Antibody recognition of a Mor transcription activator domain-containing protein

The surface this antibody Fv covers on its target, a Mor transcription activator domain-containing protein, is mostly helical, with tyrosines and aliphatic side chains set among charged groups. All structures and binding effects described here come from computation rather than measurement.

Target sequence: MNAYELLILNRNILQVMDGVSLDVGDVKYIPVYQDYVRLSQEGHKKTYIMQYLSDEYNIAERTIYRIIDKFSTTVNI

Starting antibody: VH: QVQLVQSGAELKKPGSSVKVSCKASGYIFTFIIMNWVKQAPGQGLEWIGRIAPSLDNTHYNQDFKDKATLTVDKSTNTAYMELSSLRSEDTAVYYCARREAPRFADWGQGTLVTVSS VL: DIQMTQSPSTLSASVGDRVTITCKASENIENSLSWYQQKPGKAPKLLIYGASNLQTGVPSRFSGSGSGTDFTLTISSLQPDDFATYYCGQFRRGRSTFGQGTKVEVK

Backbone model:
């Protein structure tokens, strides 16, 4: 399979991702979002969670908010 | 179940280095926040640092910044800690531990590093 | 760094005793405290997280309480399996710190 065939096979998913500004490289942030969900379910304050994630992953808090907002967006396939 | 299996005991001379391994299974390796903890003989626990493989970044306890280097090999699901310029006070059991934010949920069995002076 | 101070350092107890161990943080850590058990030659084992939540598989005789700076681990009726060293630990500002440990030994 070449890169052209990979794009054609996945064109519908790639268009959905583009529509919500989700990049393939965003997979590296999956553990950030998983920690957010679990810390939220365990009742931690949002300010604590954002500071925790910023420290753990060395990502600015503003970027953490952006990642969480993006990953929380509903998509239709 | 998550399992962390560490390399065997090491006997080293002062001034040398050692690389301790921690092989992970039972979880997606790139999602593991791997931590390293030192326990000197008869002493408590001291956090060395952590590595986040998904973001390829590290954070160190300042006391270990010039002593320890944390790396990963994603192809073998293995985390490494290298200790440089070994001294007798580096004699300890070293643990790898998975952080399940913010707690250390899973621990390796420990690796004894002995530095004879 | 946030310093964690445990007391007592060593505690002699008998099976059936109620055991209480305290941990004091040098600043407010809210409820972000974990308790660990360690037996000789073994890795630490998580007992309590979030100050008061029992980790899966941990016997109900273990309980945790406290918030802010003062925390307590309680063993309601000590069992032979509970003779071990206990540590509190926290993570804030990118750093983990642990208490010095409390050794619970046979009286």
């Amino acid at each position: 399979m070449n890169a052209y065939e990979l794009l054609i096979l996945n064109r519908n998913i790639l268009q959905v991702m583009d529509g919500v500004s989700l990049d393939v490289g965003d997979v590296k942030y999956i553990p950030v979002y998983q920690d957010y969900v679990r810390l939220s379910q365990e009742g931690h304050k949002k300010t604590y969670i954002m500071q925790y994630l910023s420290d753990e992953y060395n990502i600015a808090e503003r970027t953490i908010y952006r990642i969480i907002d993006k990953f929380s967006t509903t998509v239709n396939i | 179940q998550v399992q962390l299996v560490q390399s065997g005991a090491e006997l080293k001379k002062p001034g040398s280095s050692v690389k301790v391994s921690c092989k992970a299974s039972g979880y997606i390796f790139t999602f593991i926040i791997m931590n390293w903890v030192k326990q000197a003989p008869g002493q408590g626990l001291e956090w060395i640092g952590r590595i986040a493989p998904s973001l390829d970044n590290t954070h160190y306890n300042q006391d270990f910044k010039d002593k320890a280097t944390l790396t990963v090999d994603k192809s073998t699901n293995t985390a490494y800690m290298e200790l440089s310029s070994l001294r007798s006070e580096d004699t300890a059991v070293y643990y790898c531990a998975r952080r399940e934010a913010p707690r250390f949920a899973d621990w390796g069995q420990g690796t004894l590093v002995t530095v004879s002076s | 760094d946030i310093q964690m101070t445990q007391s007592p350092s060593t505690l002699s107890a008998s099976v059936g005793d109620r055991v209480t161990i305290t941990c004091k943080a040098s600043e407010n850590i809210e409820n972000s405290l974990s308790w660990y058990q360690q037996k000789p030659g073994k890795a630490p084992k998580l007992l309590i997280y979030g100050a008061s939540n029992l980790q899966t598989g941990v016997p109900s005789r273990f309980s945790g309480s406290g918030s802010g700076t003062d925390f307590t681990l309680t063993i309601s009726s000590l069992q032979p399996d509970d003779f071990a060293t206990y540590y509190c630990g926290q993570f804030r500002r990118g750093r983990s710190t642990f208490g010095q440990g409390t050794k619970v030994e046979v009286k």

Numbering is sequential along each chain and follows no antibody scheme. Antibody residues are labelled heavy-chain or light-chain, and all others belong to the target. Each round mutates the reference, the best design so far.

Round 1 changes heavy-chain isoleucine 33, which rests against the target's Glu56 and Tyr57, to threonine. In the prediction, the mutant looks like a step backward and is dropped. Threonine keeps both neighbours and hydrogen-bonds to Glu56, but contacts lost elsewhere, with Pro31, Arg38 and Ile59, may outweigh that bond.

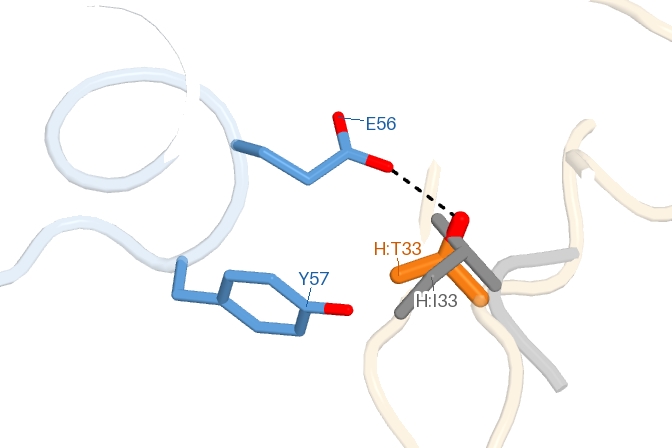
Heavy-chain isoleucine 33 to threonine, with the old side chain gray, the new one orange, and target Glu56 and Tyr57 blue. The close-ups each come from a single predicted structure, whose polar contacts are dashed; the text goes by what most predictions agree on, which may be fewer bonds.

Round 2 changes heavy-chain alanine 52 to valine, arginine 99 to lysine and proline 102 to methionine. The originals respectively graze Tyr57, pair with Glu56 and lie against Tyr52. As a result of these mutations, predicted affinity increases, and the variant becomes the reference. Valine sits against Tyr57, lysine keeps the salt bridge while hydrogen-bonding to Tyr52, and methionine spans Leu39, Tyr48 and Tyr52. Fuller hydrophobic packing plausibly helps, though no single mutation can be credited.

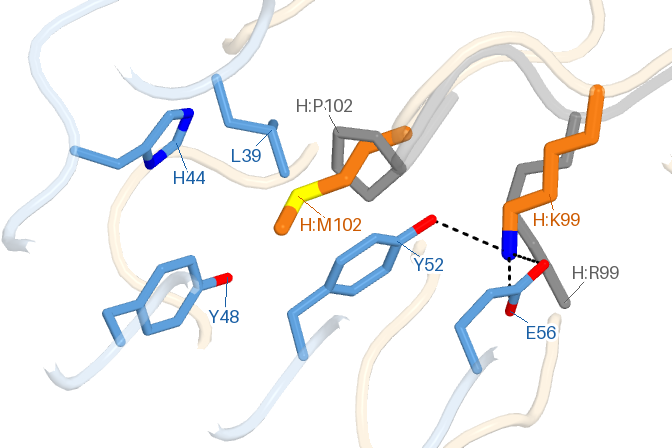
Heavy-chain proline 102 to methionine and arginine 99 to lysine, with target Leu39, Tyr48, Tyr52 and Glu56.

Round 3 changes heavy-chain tyrosine 27 to leucine, lysine 99 to tyrosine and arginine 103 to lysine. The old tyrosine hydrogen-bonds to Gln34 and Arg38, while the lysine and arginine form salt bridges with Glu56 and Glu42. Modelled binding is probably far looser, so the reference stays. No reliable bound arrangement emerges, but losing the charge opposite Glu56 is one possible cause.

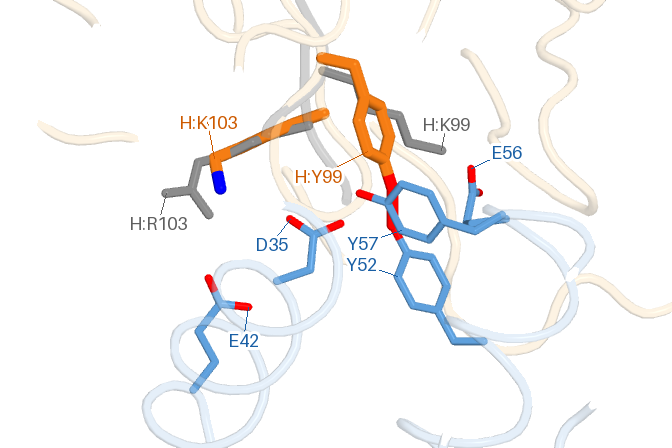
Heavy-chain lysine 99 to tyrosine and arginine 103 to lysine, with target Glu42, Tyr52 and Glu56.

Round 4 changes only heavy-chain tyrosine 27, the partner of Gln34 and Arg38, to glutamine. Introduced into the reference, it produces no net change in predicted binding and is not kept. Glutamine finds no lasting contact, suggesting that the tyrosine's bonds are dispensable or offset elsewhere, as by a regained salt bridge from heavy-chain Arg50 to Glu56.

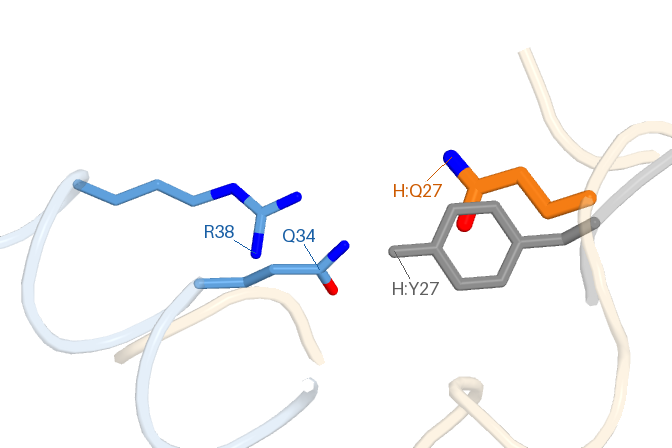
Heavy-chain tyrosine 27 to glutamine, with target Gln34 and Arg38.

Round 5 combines heavy-chain serine 54 to tyrosine and glutamate 100 to isoleucine with light-chain glutamate 30 to isoleucine. The originals respectively bond to the Lys28 backbone, pair with Arg38 and touch Tyr48. Against the target, this set makes for a worse predicted binder and is discarded. The replacements still touch those partners, but the hydrogen bond and salt bridge vanish, which may explain the loss.

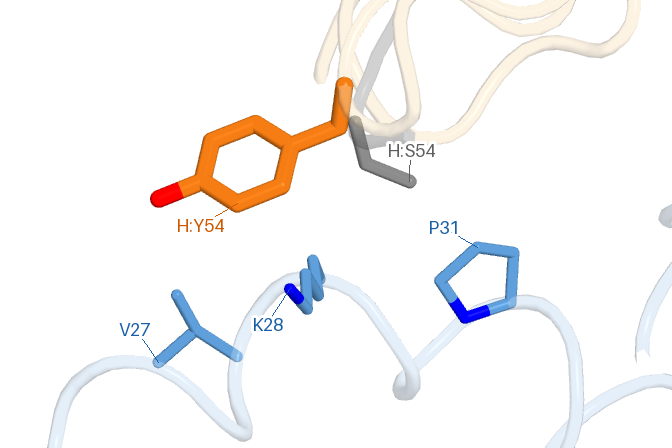
Heavy-chain serine 54 to tyrosine, with target Val27, Lys28 and Pro31.

Round 6 changes light-chain asparagine 31, which hydrogen-bonds to His44, to arginine. For this antibody, computed association is favored over the reference, and the mutation is kept. Arginine lies along His44 and bonds to the backbone of Glu42 and Gly43. Its length and multiple hydrogen-bond donors probably suit the carbonyls where the helix gives way to a loop.

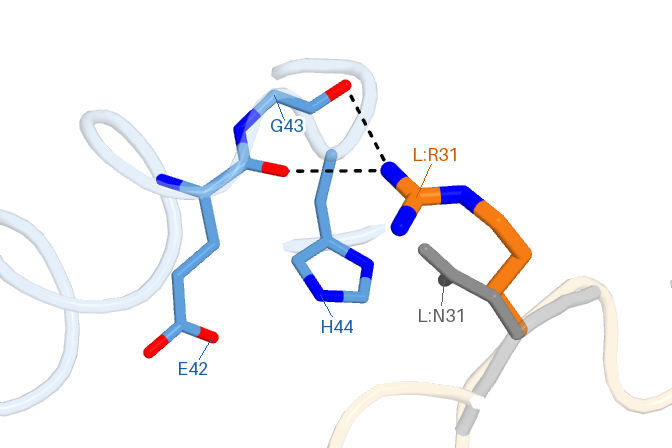
Light-chain asparagine 31 to arginine, with target Glu42, Gly43 and His44.

Round 7 changes heavy-chain phenylalanine 31 to tyrosine and leucine 55 to valine, plus light-chain glycine 94 to glutamate. The phenylalanine covers Ile30 and Pro31, the leucine meets Lys28, Tyr29 and Tyr57, and the glycine skirts Asp55 and Glu56. The modelled mutant looks like a large step backward and is dropped. Its placement is uncertain, though a carboxylate beside two target acids and a shortened hydrophobic side chain could both hurt.

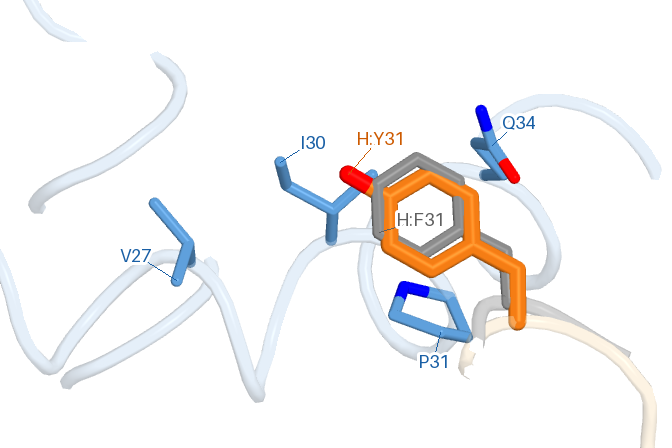
Heavy-chain phenylalanine 31 to tyrosine, with target Ile30, Pro31 and Gln34.

Round 8 changes heavy-chain arginine 50 to leucine, plus light-chain tyrosine 49 to arginine and arginine 92 to tyrosine. The originals contact the Glu56 backbone, Glu42 and Tyr48, respectively. As a result of the three mutations, predicted affinity decreases sharply, and the reference stands. No dependable complex is available to show why, although leucine's side chain cannot supply the hydrogen bond to Glu56.

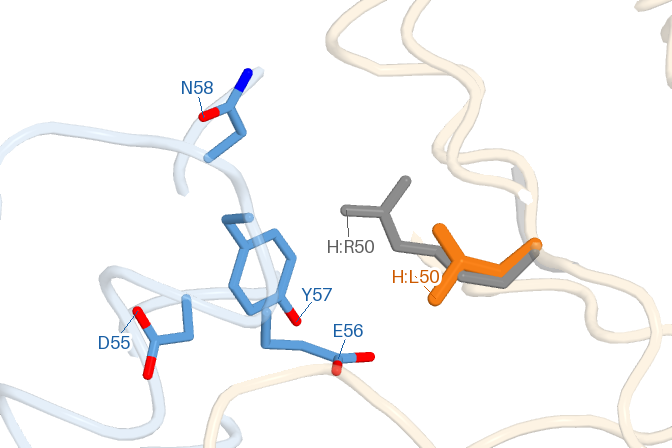
Heavy-chain arginine 50 to leucine, overlaid on the earlier design's pose, with target Asp55, Glu56, Tyr57 and Asn58.

Round 9 changes heavy-chain glutamate 100, the salt-bridge partner of Arg38, to aspartate. The prediction flags this variant as probably much looser than the reference, and it is set aside. The bridge survives, but the shorter side chain holds its carboxylate near Asp35. Repulsion between the two acids is the likely cost of this seemingly conservative mutation.

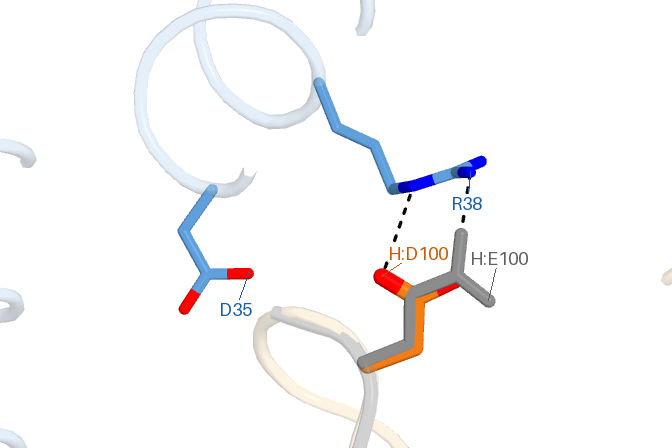
Heavy-chain glutamate 100 to aspartate, with target Asp35 and Arg38.

Round 10 combines heavy-chain isoleucine 33 to threonine and proline 53 to isoleucine with light-chain glutamate 30 to tyrosine. The old isoleucine meets Glu56 and Tyr57, the proline has no stable partner, and the glutamate touches Tyr48. Introduced into the reference, the trio produces a gain in computed binding and is carried forward. Threonine only brushes its neighbours, the new isoleucine makes no lasting contact, and tyrosine rests on Tyr48. Since threonine alone was unfavorable earlier, aromatic packing or altered loop shape may be responsible, but neither is isolated.

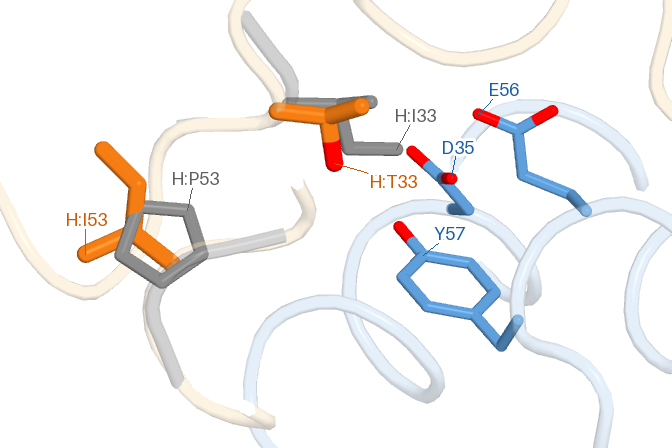
Heavy-chain isoleucine 33 to threonine and proline 53 to isoleucine, with target Asp35, Glu56 and Tyr57.

Round 11 changes heavy-chain tyrosine 27, now bonded only to Gln34, to leucine. This makes for an essentially unchanged binder in the prediction and is not adopted. Leucine has no persistent contact, so the bond appears expendable. By inference, the loss in round 3 owes more to its other two mutations.

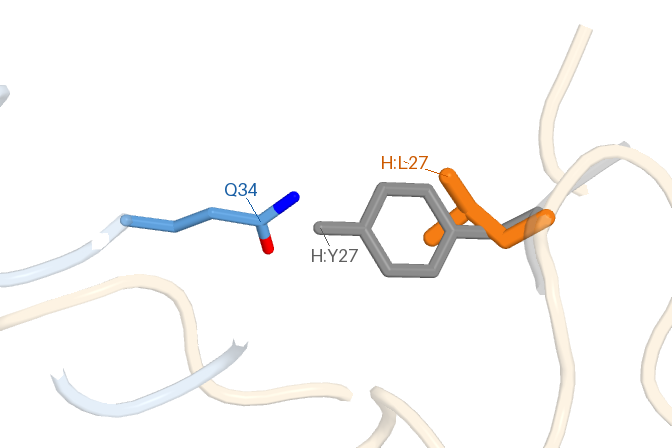
Heavy-chain tyrosine 27 to leucine, with target Gln34.

Round 12 changes light-chain phenylalanine 91 to serine and arginine 92 to valine. The former grazes Tyr52, the latter Tyr48 and Gln51. For the antibody carrying both, predicted association is favored, making it the new reference. The new side chains also touch the target only lightly, but backbone hydrogen bonds form from light-chain Ile29 to Tyr48 and from heavy-chain Met102 to Tyr52, the latter replacing one from heavy-chain Ala101. Reduced bulk may let neighbouring loops settle.

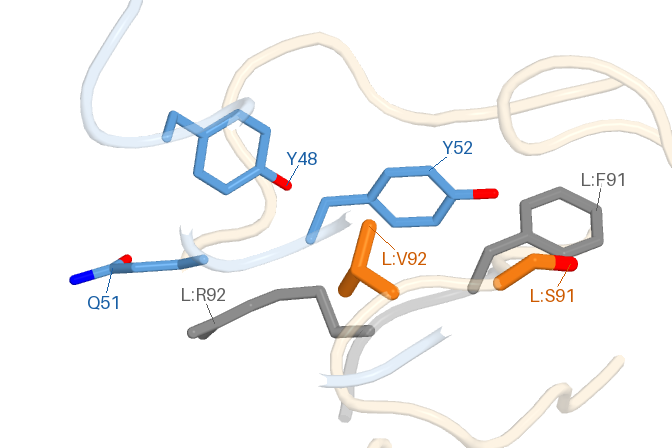
Light-chain phenylalanine 91 to serine and arginine 92 to valine, with target Tyr48, Gln51 and Tyr52.

Round 13 changes heavy-chain phenylalanine 31 to glutamine and serine 54 to tryptophan. The phenylalanine lies over Ile30 and Pro31, and the serine bonds to the Lys28 backbone. The mutant looks like a setback in predicted binding and is discarded. Glutamine keeps both neighbours, while tryptophan touches Lys28 without the hydrogen bond. That echoes round 5 and suggests the small hydroxyl side chain matters, although neither round tests it alone.

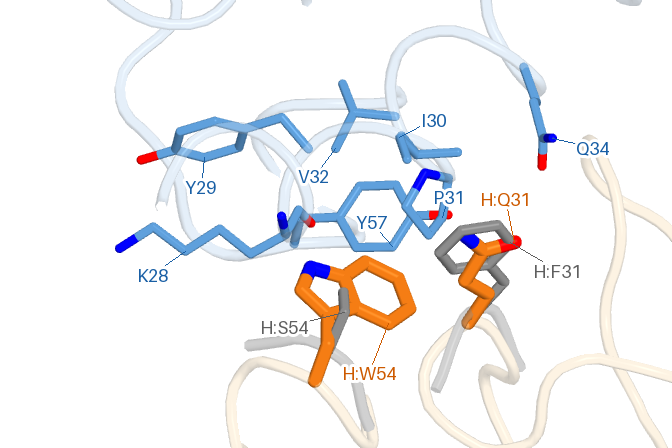
Heavy-chain phenylalanine 31 to glutamine and serine 54 to tryptophan, with target Lys28, Ile30 and Pro31.

Round 14 changes light-chain tyrosine 30, which leans on Tyr48, to lysine. As a result, computed affinity falls steeply, and tyrosine stays. Lysine still reaches Tyr48, but light-chain Ile29 loses its hydrogen bond to that residue, and light-chain Arg31 loses its bond to Glu42. The aromatic ring may help position the whole loop.

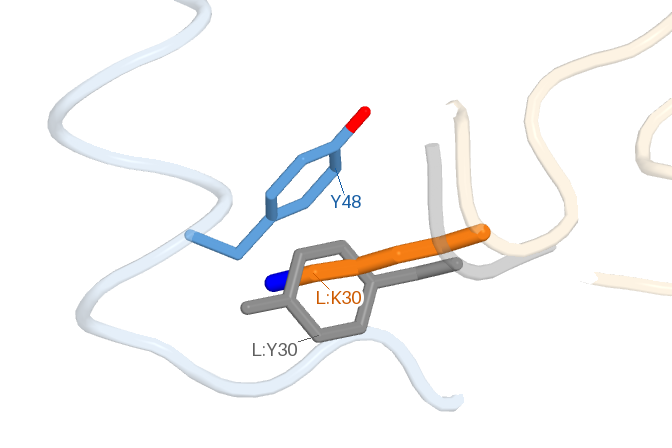
Light-chain tyrosine 30 to lysine, with target Tyr48.

Round 15 changes heavy-chain phenylalanine 31, over Ile30 and Pro31, to glutamate, and light-chain valine 92, brushing Tyr48 and Tyr52, back to arginine. Binding is expected to be far looser than the reference's, so neither is kept. No trustworthy binding geometry emerges. Because earlier designs accommodate the arginine, placing a charge on the hydrophobic patch is the likelier cause.

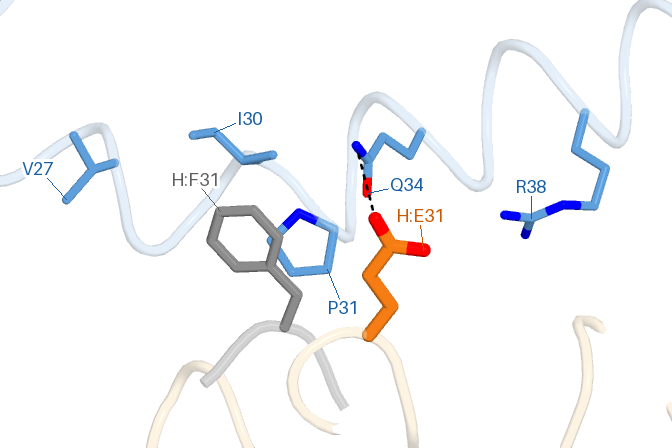
Heavy-chain phenylalanine 31 to glutamate, with target Ile30, Pro31 and Gln34.

The best design is the reference from round 12, with a confidently modelled interface and far better predicted binding than the start. It carries heavy-chain Thr33, Val52, Ile53, Lys99 and Met102, and light-chain Tyr30, Arg31, Ser91 and Val92.

Final antibody: VH: QVQLVQSGAELKKPGSSVKVSCKASGYIFTFITMNWVKQAPGQGLEWIGRIVISLDNTHYNQDFKDKATLTVDKSTNTAYMELSSLRSEDTAVYYCARKEAMRFADWGQGTLVTVSS VL: DIQMTQSPSTLSASVGDRVTITCKASENIYRSLSWYQQKPGKAPKLLIYGASNLQTGVPSRFSGSGSGTDFTLTISSLQPDDFATYYCGQSVRGRSTFGQGTKVEVK

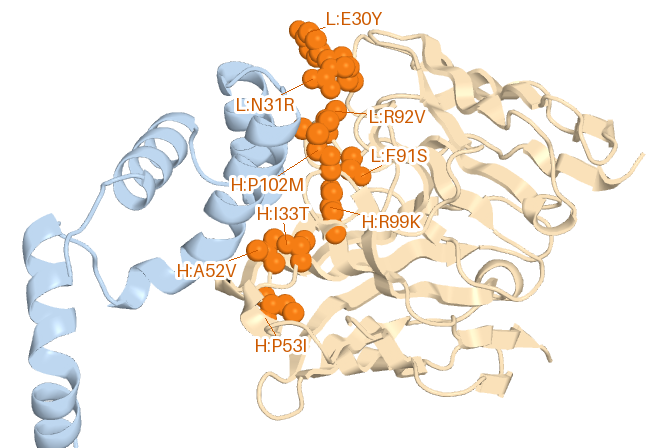
The final complex, with the target pale blue, the antibody pale orange, and side chains that differ from the start as orange spheres.

The predictions favor hydrophobic cover for the target's tyrosines and aliphatic patches. Heavy-chain Met102 spans Leu39, Tyr48 and Tyr52, heavy-chain Val52 and Leu55 meet Tyr57, heavy-chain Phe31 covers Ile30 and Pro31, and light-chain Tyr30 sets a ring against Tyr48. Around these they favor complementary charges, with heavy-chain Arg50 and Lys99 at Glu56, heavy-chain Arg103 at Glu42, and heavy-chain Glu100 at Arg38. The target's backbone takes hydrogen bonds from the small heavy-chain Ser54 and the long light-chain Arg31.

Smaller side chains are favored as a pair at light-chain positions 91 and 92, while heavy-chain position 27 tolerates glutamine or leucine. The clearest things to avoid are aspartate at heavy-chain position 100 and lysine at light-chain position 30. Less certainly, because they appear only in combinations, the predictions also disfavor bulky rings at heavy-chain position 54, polar replacements for heavy-chain Phe31, and removal of the positive charges facing Glu56.